Edits to a minibinder against a bacterial Metanogen output domain-containing protein

The target is a bacterial protein annotated as containing a Metanogen output domain, and the sequence used may be just one domain of it. Its site includes a helix bearing Ser79, Arg80 and Leu83, a stretch from His105 to Lys109, and a loop from Phe122 to Val128, with Lys132 nearby.

Target sequence: MEKAVFGRIIRLDEELRKAGIEKKTVDKIMEGGDKILKTSRPADKAAWMKIAMDRMDSLLPEETRVKVREECACCTTGSRLKLMKKLSEKNKDLDSFFKAVDNSHVFGKKVEKKGNKVYVNFGGSKCVCTPKVSNEIFSTTYCQCCKGHVKKLLESALKHELKTDIVQTACSGGKTCSFVIYLD

Starting binder, 70 residues: GLAAALEEILELRPDDPFYRRMLELARRDAEEAARRMRRYARETDDPDADFFFRLAMYAVGEKDPDRYAQ

Nothing here is measured in a laboratory; all structures and outcomes are computed. Each variant is made from, and compared with, the incumbent, meaning the best design so far.

The first variant is V60A, at a position in the binder's fourth helix with no steady target contact. Once it is made, the binder is predicted to grip the target more tightly, and the edit is kept. Ala60 makes no contact either, and binder Asp50 loses its salt bridge to target Lys132, so the contacts do not explain the gain.

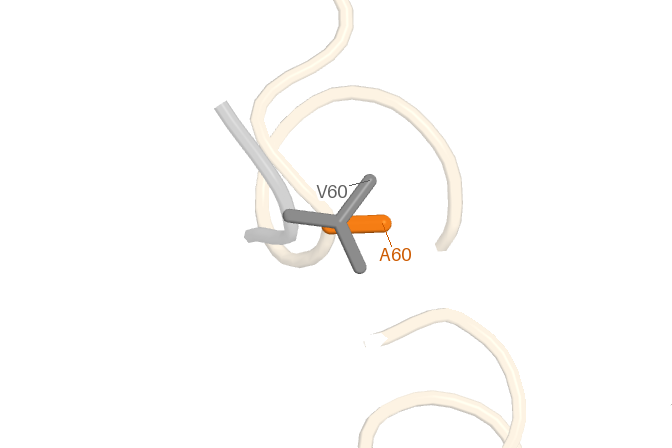
V60A, with the old side chain gray and the new one orange; target residues, blue in the close-ups, are too distant to be drawn here. The close-ups each come from a single predicted structure, whose polar contacts are dashed; the text goes by what most predictions agree on, which may be fewer bonds.

Y58H replaces a fourth-helix tyrosine that rests against target His105, Gly108 and Lys109 and hydrogen-bonds to the Gly124 backbone. Modelled binding drops, and the incumbent stays. His58 retains only His105, while binder Arg54 and Asp66 lose backbone hydrogen bonds to the target loop. The smaller ring probably cannot span this surface.

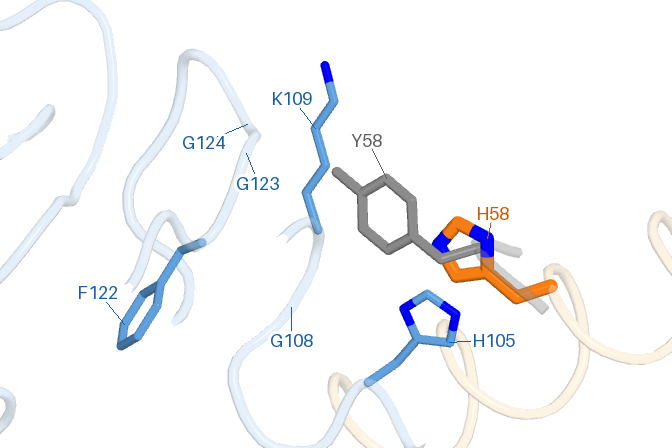
Y58H beside target His105, Gly108, Lys109 and Gly124.

M57L alters the neighboring binder residue, which has no steady target contact. Introducing it leaves predicted affinity about unchanged, and it is not adopted. Leu57 also stays off the target, although the Asp50 bridge to target Lys132 returns. One hydrophobic side chain seems to serve as well as the other.

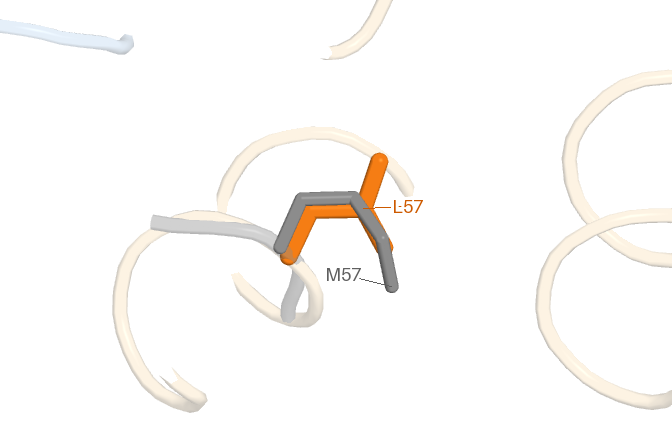
M57L, with no target residue near enough to be drawn.

A41I and D50E come together. In the binder's third helix, Ala41 hydrogen-bonds through its backbone to target Lys132, and in the fourth, Asp50 lies against target Val128. The pair leaves an equally good binder by prediction and is set aside. Ile41 has no steady contact, while Glu50 gives up Val128 and forms a salt bridge with Lys132. Gains and losses may cancel.

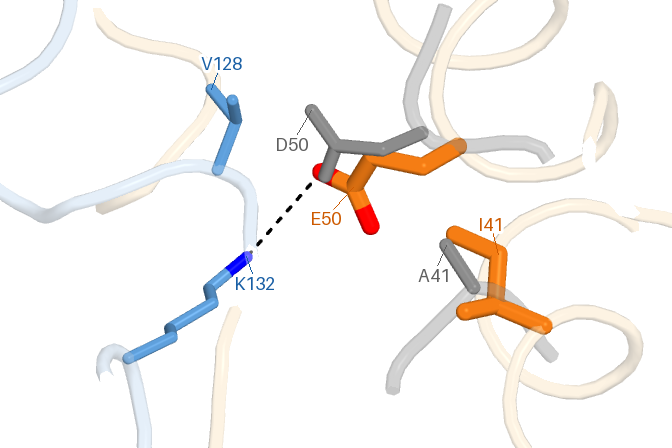
A41I and D50E with target Val128 and Lys132.

L12Y enlarges a first-helix residue that only grazes target Ser79 and Leu83. The variant is expected to hold the target more loosely and is discarded. Tyr12 settles against Ser79, but adjacent binder Glu11 loses its salt bridge to target Lys86. The bulky ring may displace this end of the helix.

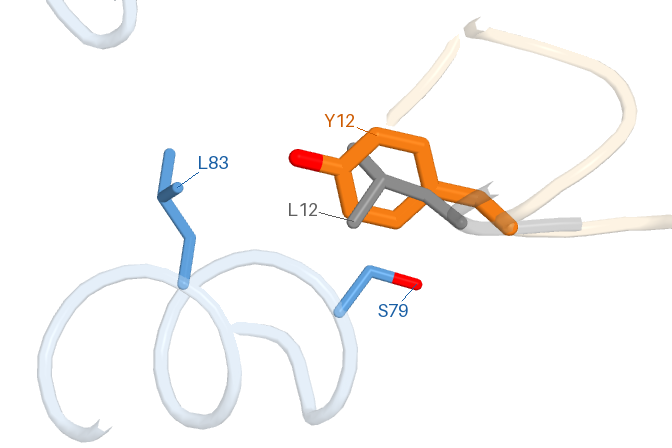
L12Y beside target Ser79 and Leu83.

The next variant combines R54A and Y58R. Binder Arg54, in the fourth helix, hydrogen-bonds to the target's Gly123 backbone and leans on Val128, while Tyr58 covers target His105, Gly108 and Lys109. Computed binding falls sharply, and neither edit is kept. Ala54 has no steady contact, Arg58 touches only His105, and binder Asp66 loses its hydrogen bonds to target Ser125. The hold on the loop appears to unravel, though the loss cannot be divided between the edits.

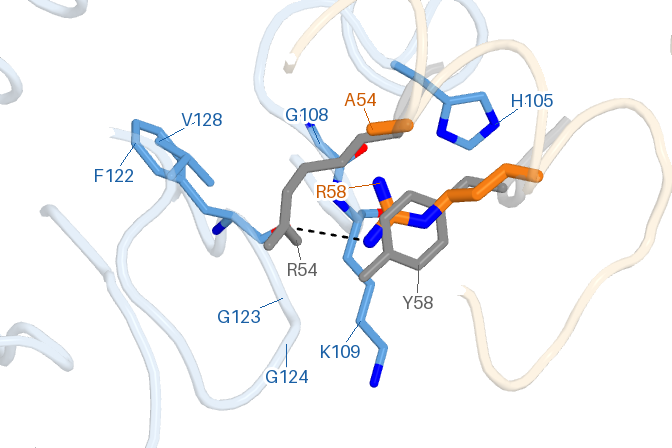
R54A and Y58R with target His105, Gly108, Lys109, Gly123 and Val128.

D66R reverses the charge of a binder loop residue that hydrogen-bonds to target Ser125, including its backbone. It lowers predicted affinity and is rejected. Arg66 merely brushes target Gly124 and Ser125. A carboxylate can accept hydrogen bonds from a serine hydroxyl and a backbone amide, which an arginine side chain cannot, and the nearby target Lys126 may also repel it.

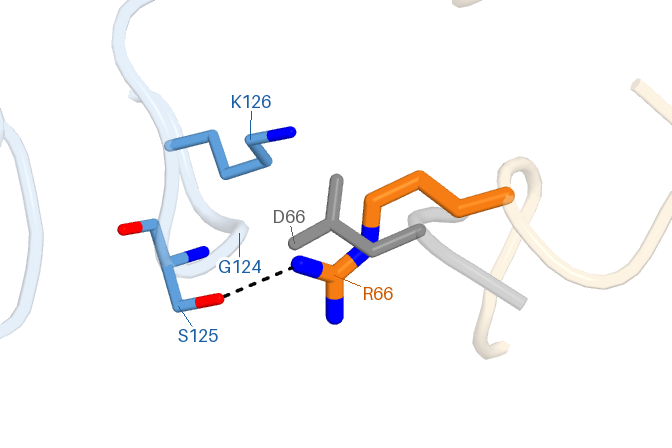
D66R beside target Gly124, Ser125 and Lys126.

R54Y puts a ring in place of the arginine that engages target Gly123 and Val128. This leaves a weaker binder in the prediction, so Arg54 stays. Tyr54 skims target His105, Gly108, Gly124 and Val128 without the backbone hydrogen bond. A long, flexible donor probably suits the loop's carbonyls better than a rigid ring.

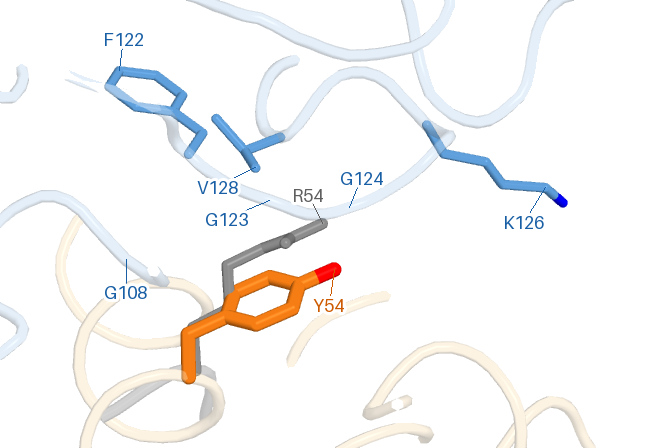
R54Y with target Gly108, Gly123, Gly124 and Val128.

M57L returns alongside A69D, which lies near the binder's C-terminus; neither old residue has a steady target contact. The modelled grip tightens, and both edits join V60A in the incumbent. Asp69 lies against target Lys126, while Leu57 remains off the interface. Elsewhere, binder Leu12 and Arg13 engage target Ser79. Since M57L alone made little difference, the gain likely comes from an acid near a lysine, by itself or in concert with Leu57.

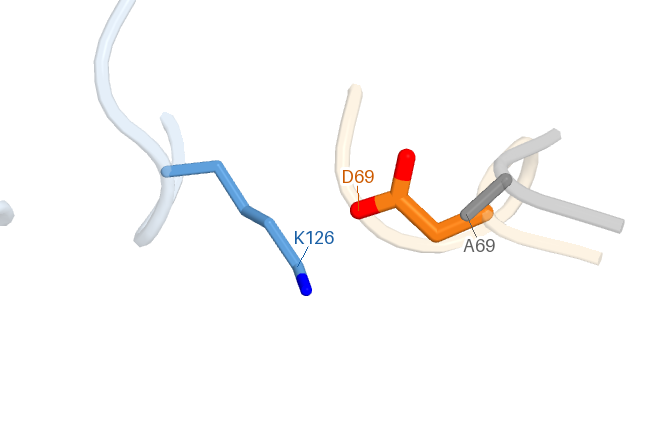
A69D beside target Lys126.

R54Y is tried on this new incumbent, where Arg54 hydrogen-bonds to the backbones of target Gly123 and Lys126 and rests on Val128. Predicted binding declines, and the edit is dropped. Tyr54 keeps only Val128. The same result in both backgrounds suggests that the arginine's hydrogen bonds matter more than simple bulk.

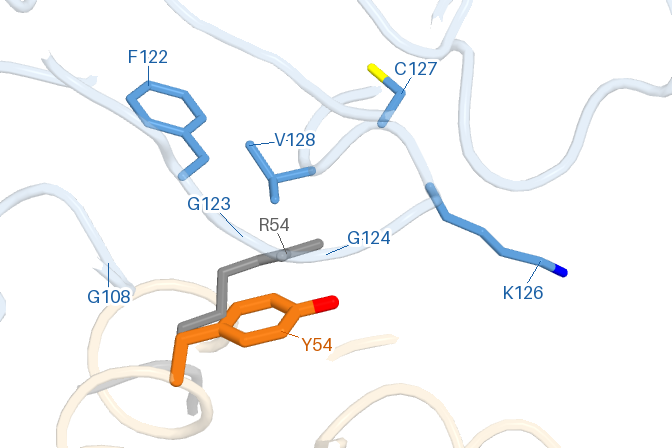
R54Y with target Gly123, Lys126 and Val128.

Y58F removes the hydroxyl from the ring lying against target His105, Gly108 and Lys109. Computed affinity decreases, and the tyrosine is retained. Phe58 touches the same residues, but binder Leu12 loses target Ser79 and binder Phe51 loses target Phe107. The hydroxyl's earlier bond to target Gly124 hints at a polar role, but that bond is not seen in this incumbent, so the reason is uncertain.

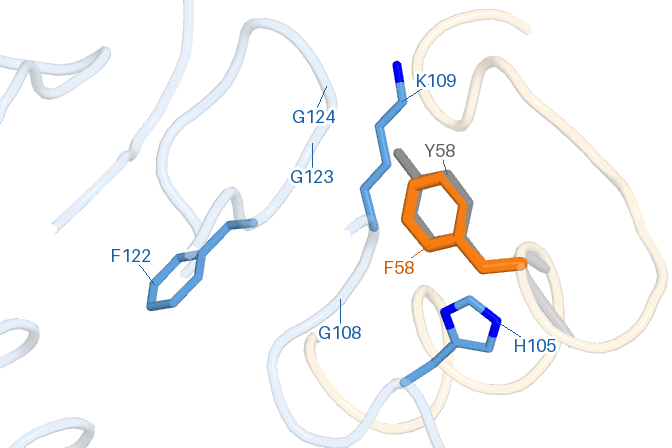
Y58F beside target His105, Gly108, Lys109 and Gly124.

P65Y changes a binder loop proline that makes only glancing contact with target Gly124. The result is a much weaker binder by prediction, and it is not kept. Tyr65 touches Gly124 just as lightly, while binder Leu12 and Arg13 lose target Ser79. Local contacts do not account for so large an effect; proline may shape the loop that presents Asp66.

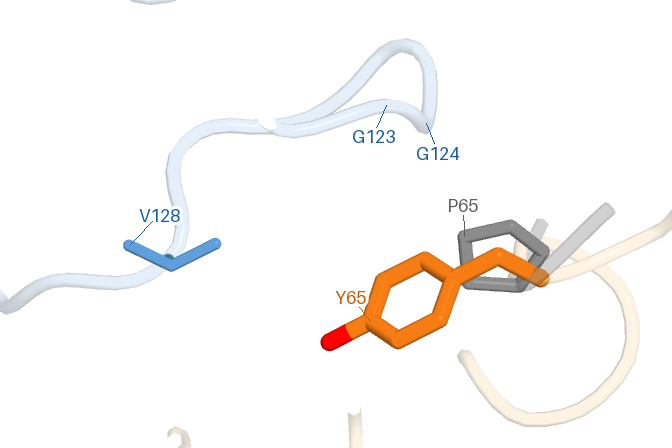
P65Y with target Gly123, Gly124 and Val128.

P47G replaces the proline just before the binder's fourth helix, which rests on target Cys74. The binder is expected to grip about as tightly as the incumbent, which stays. Gly47 has only faint contact with target Arg8 and Arg80, and binder Phe52 leaves target Ser79. This proline's packing apparently contributes little.

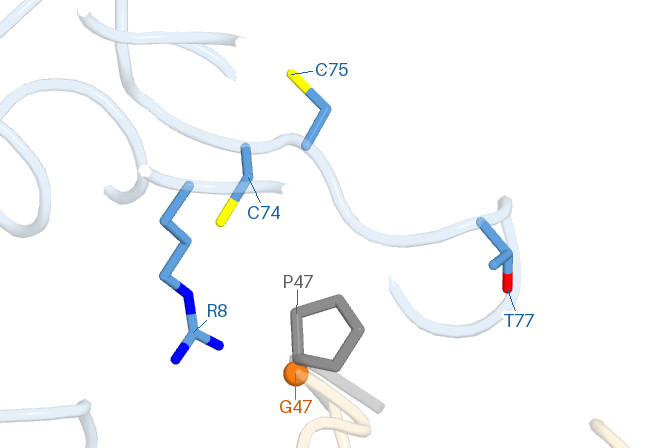
P47G with target Arg8, Cys74, Cys75 and Thr77.

A56V enlarges a fourth-helix residue with no steady target contact. Modelled binding rises, and the edit is carried forward. Val56 also stays clear of the target, but binder Asp45 gains a backbone hydrogen bond with target Arg8. The effect is presumably indirect, perhaps through better packing within the binder.

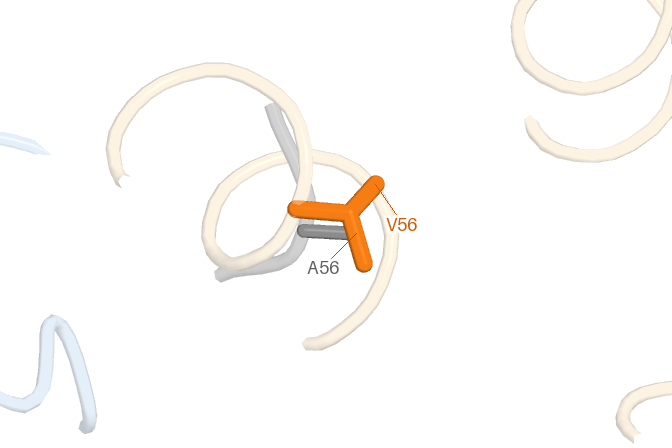
A56V, with no target residue near enough to be drawn.

L55I and P65L are made together, where binder Leu55 in the fourth helix contacts target His105 and binder Pro65 now rests on target Gly124. They reduce predicted affinity and are discarded. Ile55 touches target His105 and Val106, Leu65 has no steady contact, and binder Arg42 comes close to the like-charged target Lys126. Losing the proline would fit the P65Y result, but neither edit is tested alone.

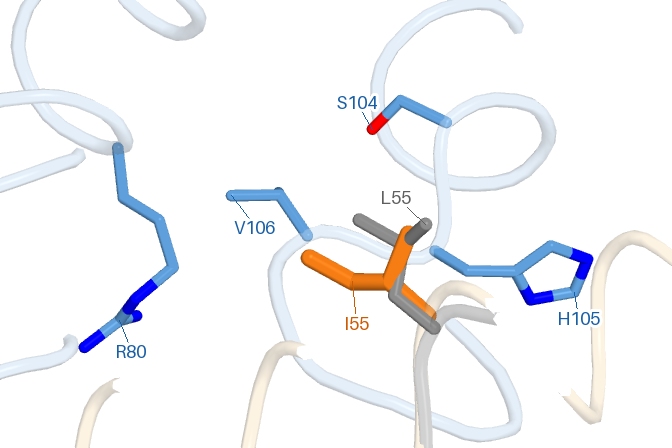
L55I with target Arg80, Ser104, His105 and Val106.

L12A shortens the leucine that now sits against target Ser79, Lys82 and Leu83. It leaves a weaker binder in the model, and Leu12 stays. Ala12 scarcely reaches Ser79. Given that tyrosine also fared worse, this patch seems to need a medium-sized hydrophobic side chain.

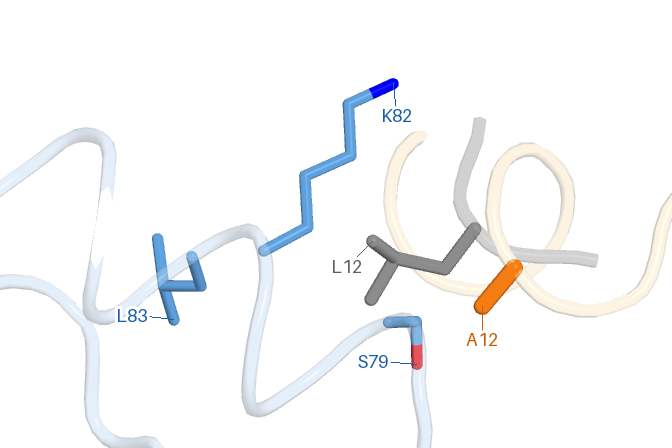
L12A beside target Ser79, Lys82 and Leu83.

The best design overall carries A56V, M57L, V60A and A69D. It is predicted to bind far better than the starting design, with a confidently modelled interface. None of the edited residues keeps a steady target contact in that structure, including Asp69, so they may act mainly by supporting the existing interface.

Final sequence: GLAAALEEILELRPDDPFYRRMLELARRDAEEAARRMRRYARETDDPDADFFFRLVLYAAGEKDPDRYDQ

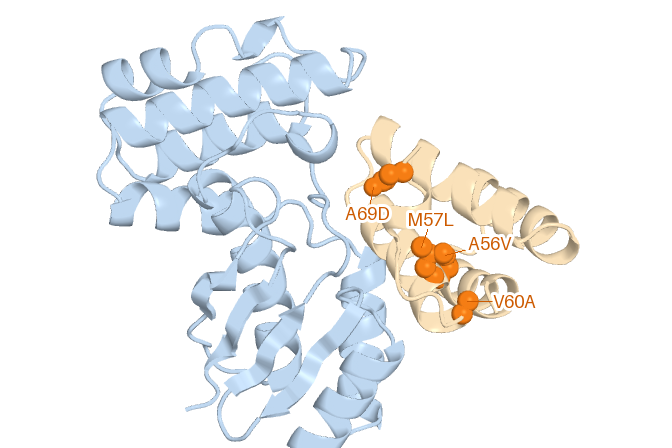
The final complex, with the target pale blue, the binder pale orange and the side chains that differ from the start as orange spheres.

The predictions favor a binder that holds the target's Gly123 to Val128 loop with a long hydrogen-bond donor, Arg54, and an acceptor, Asp66, preceded by Pro65. They favor tyrosine at binder position 58 against target His105, Gly108 and Lys109, and leucine at position 12 against target Ser79, Lys82 and Leu83. Binder Phe51, never varied, packs among target Arg80, Phe107, Phe122 and Val128. Acidic side chains complement this basic site: binder Glu11, Asp45, Asp48 and Asp50 pair with target Lys86, Lys45, Arg80 and Lys132, respectively, although these bridges are not tested individually. Binder position 47 tolerates glycine, and behind the interface the predictions prefer valine at 56 and alanine at 60. They disfavor replacing Arg54, Tyr58 or Pro65, putting a positive charge at 66, and making residue 12 much larger or smaller.